Interviewer: What is the target, and where is its site?

Designer: It is a bacterial SCP2 domain-containing protein, possibly just one domain of it. The site is mostly helical, with a few strand residues alongside.

Interviewer: The target sequence is: MKLSFLLFVLFLKLSRAARTHTAFKNYIGTVQLRILIKTADNRWGRVFIFDQGRVLSKSGADHPFDAALVWSDPNTAFKVMLAGTDEATFAAAAGGKVKVEGMAYYIQWFNDAVKLIM

The starting binder, a nanobody, is: QVQLVESGGGLVQAGDSLRLSCAASGLISSIHDIGWFRQAPGREREFVASINWSTGATYGTDSVKGRFAISRDNAKNTMYLQMNSLKPEDTAVYYCAAYVITYDKPLKVYWGQGTQVTVSS

How should I read the results?

Designer: Every structure and binding outcome here is a computer prediction, not a measurement. Numbering is sequential along each chain, with no antibody scheme. Each mutant is compared with the working design, initially this nanobody, which has no reliable pose on the target.

Interviewer: What does Y99->F do in the binder's CDR3?

Designer: Predicted binding is weaker. The ring loses its hydroxyl, but neither version docks convincingly, so the comparison is uncertain and no contacts explain it.

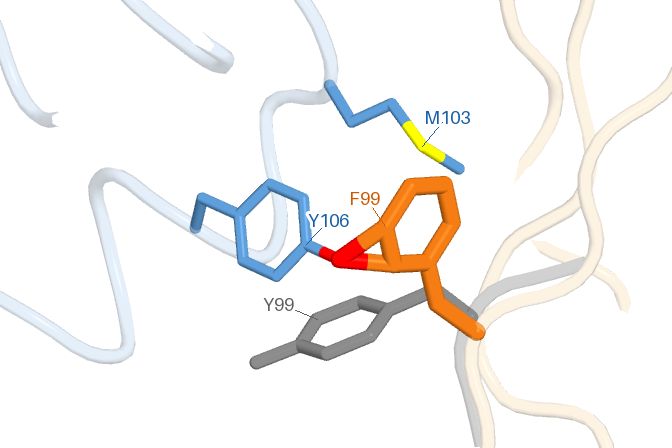
Y99->F near target M103 and Y106, with the old binder overlaid on the new pose; old side chains are gray, new ones orange and target residues blue. These views use one predicted model apiece and draw its polar contacts as dashes; the discussion ignores those that don't recur across predictions.

Interviewer: And H32->Y in CDR1, with I101->V and Y103->P in CDR3?

Designer: This mutant is also predicted to bind more weakly. The same doubt applies, since there is still no dependable pose.

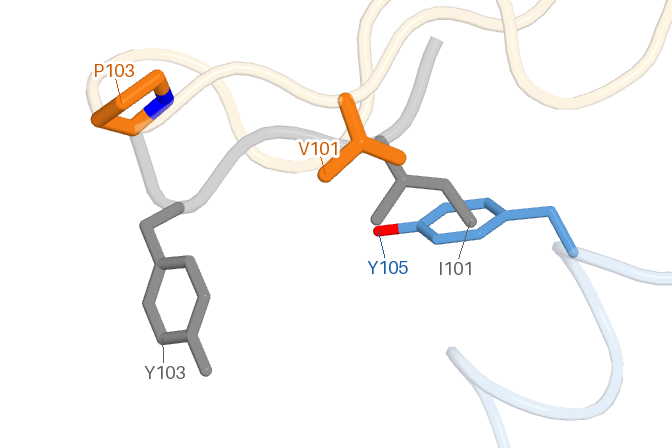
Y103->P and I101->V near target Y105, with the old binder overlaid on the new pose.

Interviewer: What about D33->L in CDR1 with Y103->H?

Designer: Predicted binding is much stronger, and this becomes the working design. A credible pose appears, with binder L33 against target D86, E87 and F90, and binder H103 against target Y105 and Q108. Leucine plausibly removes a repulsion from the two acids while covering the aromatic ring, though neither mutation can be credited alone.

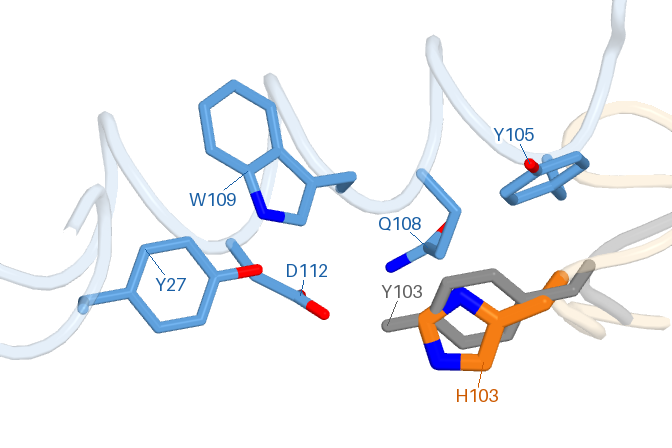
Y103->H with target Y27, Y105, Q108, W109 and D112.

Interviewer: How do A97->S, I101->L and P106->A fare in CDR3?

Designer: They weaken predicted binding. Binder residue 97 still meets target F90, and 101 still only grazes target Q108. Proline 106 lies against target A104, I107 and Q108, whereas alanine keeps only I107, and binder H103 loses Q108 too. The proline may brace the loop, but the three mutations aren't separated.

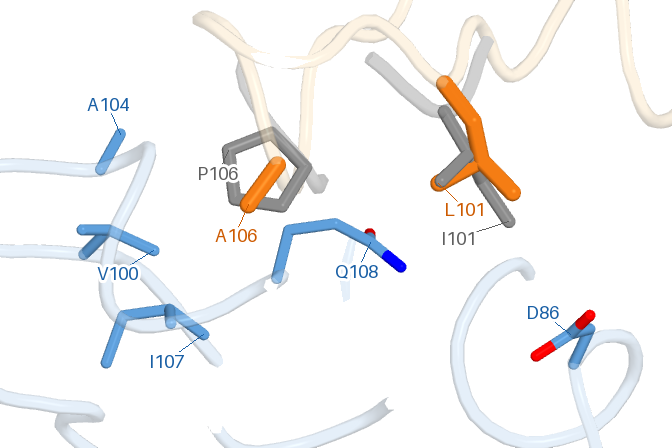
P106->A and I101->L with target D86, V100, A104, I107 and Q108.

Interviewer: Suppose CDR3 takes L107->W.

Designer: Predicted binding is far weaker. The binder's leucine nestles against target A93, V98, K99 and V100, and with tryptophan the pose becomes unreliable. The large ring is probably too bulky for this mostly hydrophobic patch.

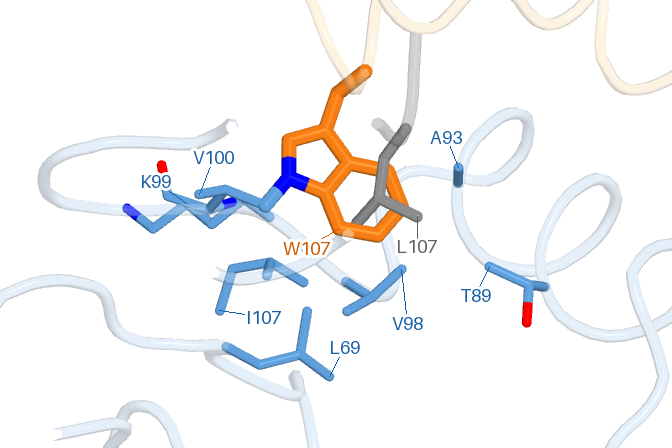
L107->W with target L69, T89, A93, V98, K99, V100 and I107.

Interviewer: What happens with G35->K in CDR1 and S50->N in CDR2?

Designer: The pair binds much more weakly in the prediction. Binder G35 brushes target F90 and binder S50 rests against it, while the mutant has no convincing pose. Larger polar side chains may crowd that ring.

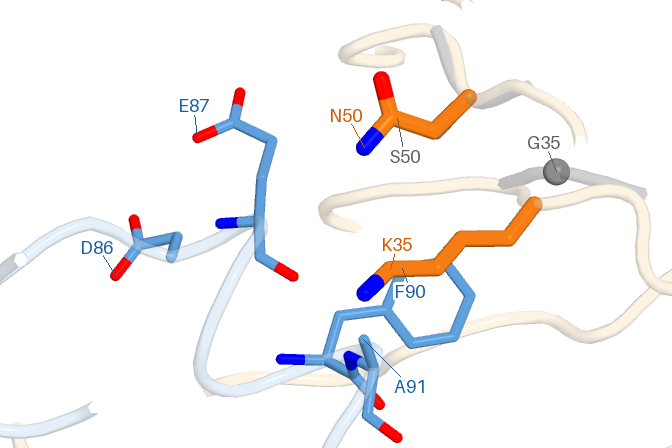
S50->N and G35->K, overlaid on the earlier pose, with target D86, E87, F90 and A91.

Interviewer: And S50->F with L107->E?

Designer: Predicted binding is again much weaker. The original residues meet target F90 and the patch around target V98, respectively, and the mutant no longer docks reliably. Either added bulk beside F90 or a charge against the valines could be responsible.

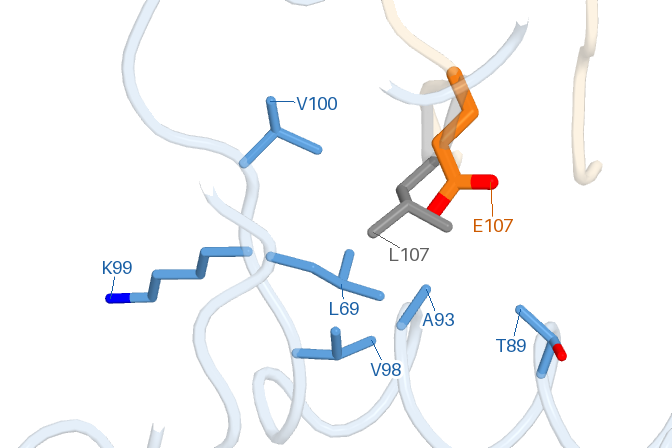
L107->E, overlaid on the earlier pose, with target L69, T89, A93, V98, K99 and V100.

Interviewer: What does P106->H do?

Designer: It weakens predicted binding sharply. The proline's fit against target A104, I107 and Q108 gives way to an uncertain pose. As with the alanine mutant, this suggests that a compact, rigid ring suits the spot.

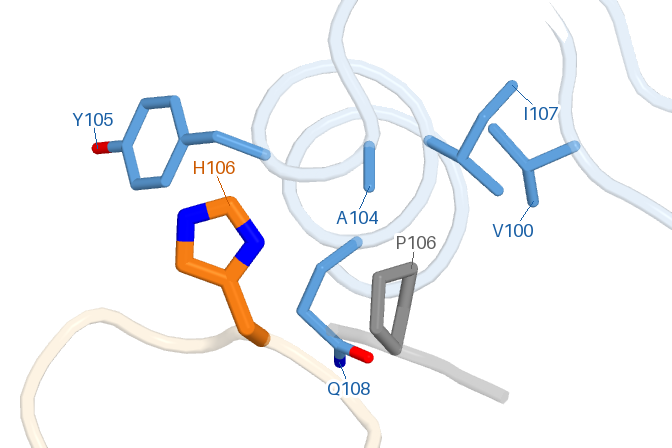
P106->H with target V100, A104, Y105, I107 and Q108.

Interviewer: What about S50->N alone?

Designer: Predicted binding is much weaker. Asparagine keeps the serine's contact with target F90, adds one with target E87 and even hydrogen-bonds to E87's backbone. Those contacts don't explain the loss. Since the phenylalanine mutant also fares badly, I infer that space here is limited.

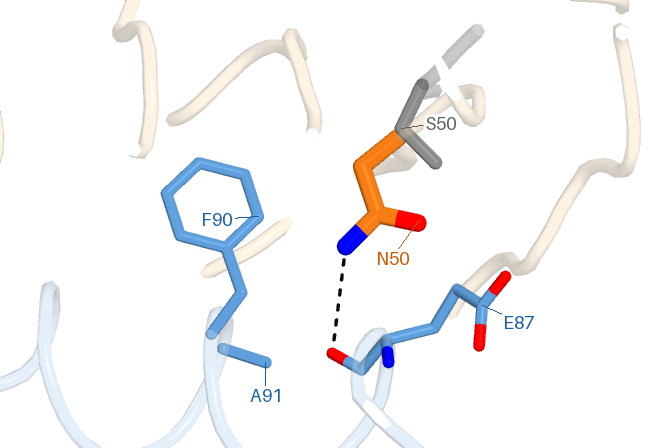
S50->N with target E87, F90 and A91.

Interviewer: How does CDR1 respond to L33->E and I34->R?

Designer: Far weaker binding is predicted, with no trustworthy pose. Binder L33 covers target D86, E87 and F90, while binder I34 only skims F90. Glutamate puts a negative charge back beside two acids, which probably hurts, though the arginine could also disturb the nanobody's fold.

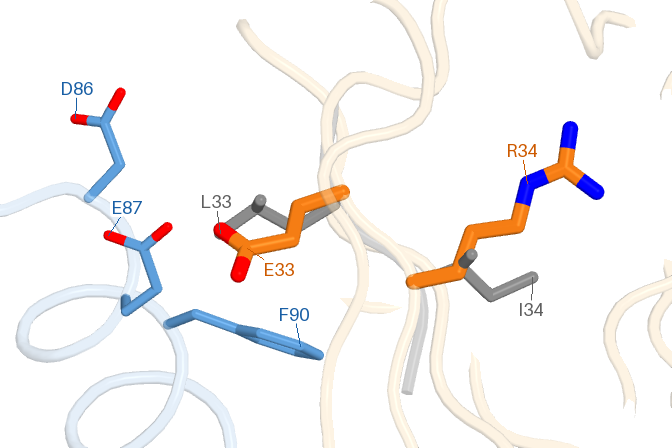
L33->E and I34->R, overlaid on the earlier pose, with target D86, E87 and F90.

Interviewer: And T102->S in CDR3?

Designer: Predicted binding is stronger, so this is now the working design. Serine, like threonine, hardly reaches target Q108, but the neighbouring binder I101 now settles against it. Removing a methyl group may let the loop adjust, which would make the benefit indirect.

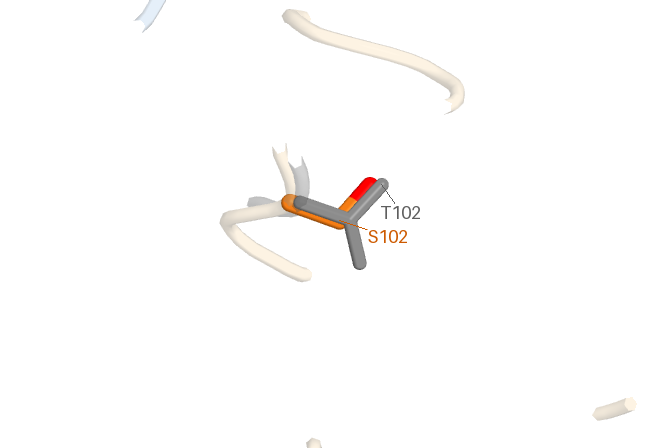
T102->S, with no target residue close enough to be drawn.

Interviewer: What comes of A97->V with S102->A?

Designer: Binding is predicted to be far weaker. Binder A97 sits against target F90 and binder S102 only brushes target Q108, while the mutant lacks a reliable pose. Valine may crowd F90, or the loop may need the hydroxyl at 102.

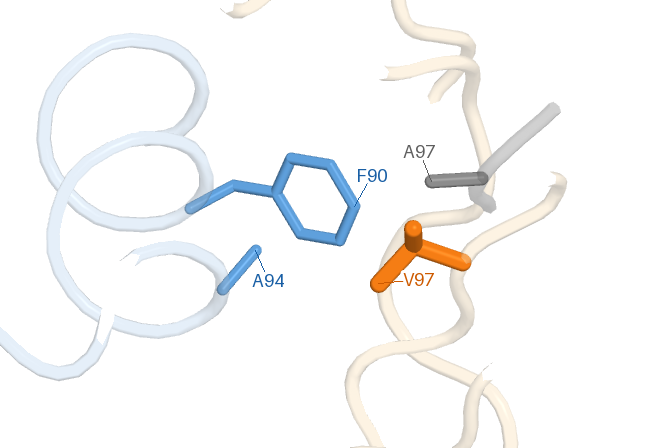
A97->V with target F90 and A94.

Interviewer: Take Y59->D in CDR2, with Y99->N and S102->N.

Designer: That gives weaker predicted binding. Binder Y59 leans on target E87, which aspartate scarcely reaches and may repel. Residue 99 still meets target F90, but 102 loses its faint contact. Elsewhere, binder A97 loses F90 and binder I101 loses target Q108, although binder L107 gains target A93. Giving up two aromatic rings is a plausible cost.

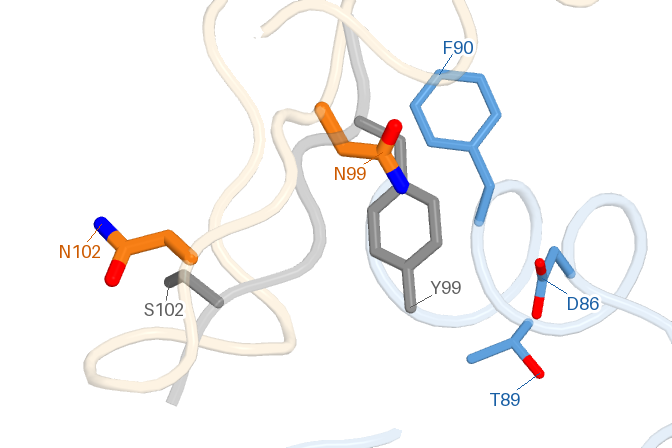
Y99->N and S102->N with target D86, T89 and F90.

Interviewer: What does H103->E do?

Designer: Predicted binding becomes much weaker. Histidine lies against target Y105 and Q108, whereas glutamate makes only a backbone-to-backbone hydrogen bond with Y105. Binder I101 also loses Q108, while binder L107 gains target A93. The histidine ring's fit probably matters, and an acid may be unwelcome near target D112.

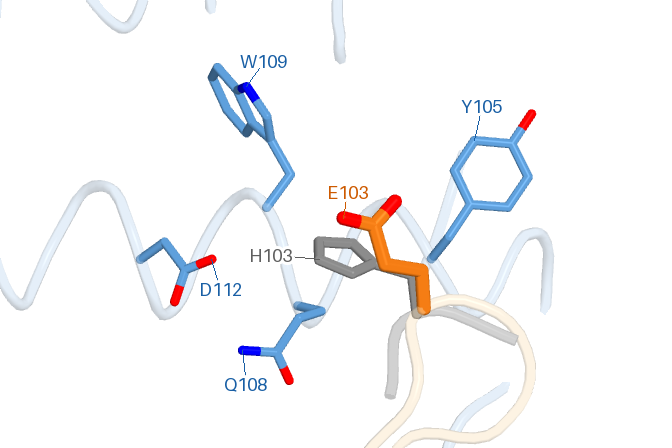
H103->E with target Y105, Q108, W109 and D112.

Interviewer: How about A98->N, I101->L and L107->I in CDR3?

Designer: Together they make predicted binding far weaker. Binder residue 98 still grazes target F90, and 101 still meets target Q108. Isoleucine 107 keeps target V98 and V100, trades K99 for A93, and adds a backbone hydrogen bond with V98. A salt bridge between binder E44 and target K97 disappears, but the contacts don't clearly account for so large a loss.

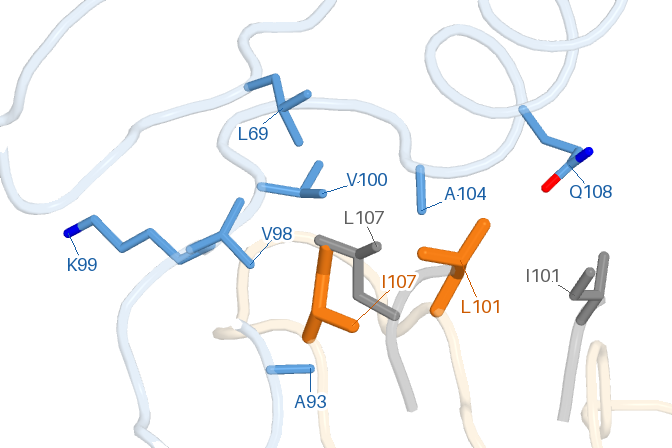
L107->I and I101->L with target L69, A93, V98, K99, V100, A104 and Q108.

Interviewer: And A57->T in CDR2, with Y99->F and I101->L?

Designer: Stronger binding is predicted, and all three are carried forward. Binder residue 57 makes no lasting contact either way. Binder F99 meets target T89 as well as F90, and residue 101 shifts from target Q108 to D86. The E44 salt bridge is lost here too, so it seems dispensable. Closer packing on that helix may help, but no single mutation can take the credit. Y99->F and I101->L both appear in weaker mutants earlier, so context seems to matter.

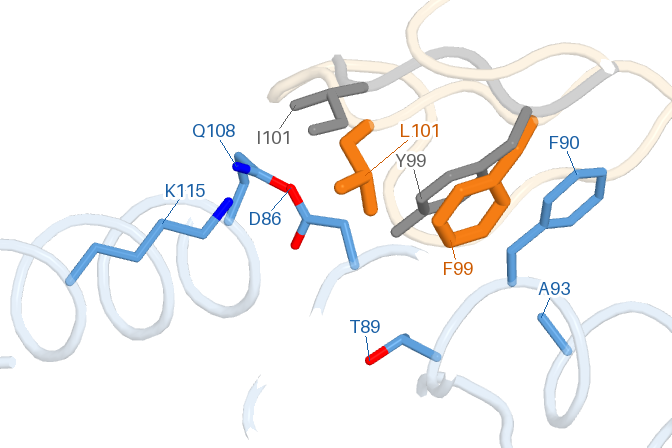
Y99->F and I101->L with target D86, T89, F90, A93, Q108 and K115.

Interviewer: Which design is best overall?

Designer: That one, carrying D33->L, A57->T, Y99->F, I101->L, T102->S and Y103->H. Its modelled interface is confident, and its predicted binding is much stronger than the starting nanobody's.

Its sequence is: QVQLVESGGGLVQAGDSLRLSCAASGLISSIHLIGWFRQAPGREREFVASINWSTGTTYGTDSVKGRFAISRDNAKNTMYLQMNSLKPEDTAVYYCAAFVLSHDKPLKVYWGQGTQVTVSS

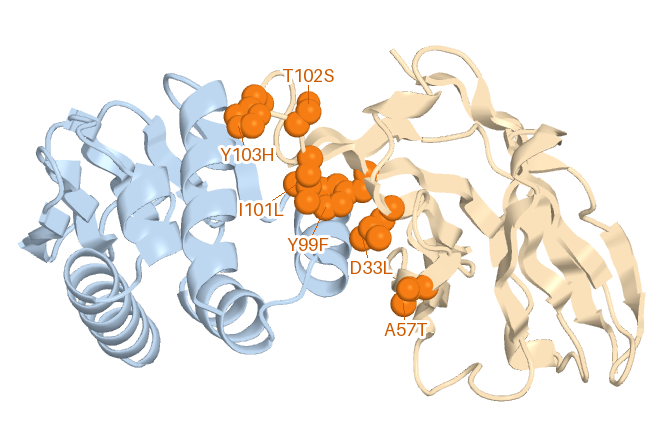
The final complex, with the target pale blue, the binder pale orange and side chains that differ from the start as orange spheres.

Interviewer: So what does this target want from a binder?

Designer: The predictions favor a largely hydrophobic cradle around target F90, formed by binder L33, F37, F99 and V109, with small residues at 50 and 97. Framework F37, F47 and W111 cover target A91 and A94 between them. At the acidic edge, binder H32 hydrogen-bonds to target D86, binder L101 rests beside it, and binder Y59 lies against target E87.

Further along CDR3, they favor serine at 102, histidine at 103 against target Y105 and Q108, proline at 106 against target A104, and leucine at 107 on target V98 and V100.

They disfavor acids at binder 33, 59, 103 and 107, and larger side chains at 35, 50, 97, 106 and 107, though several of these appear only in combinations. An extra hydrogen bond is no guarantee of stronger predicted binding, and a snug fit appears to count for more.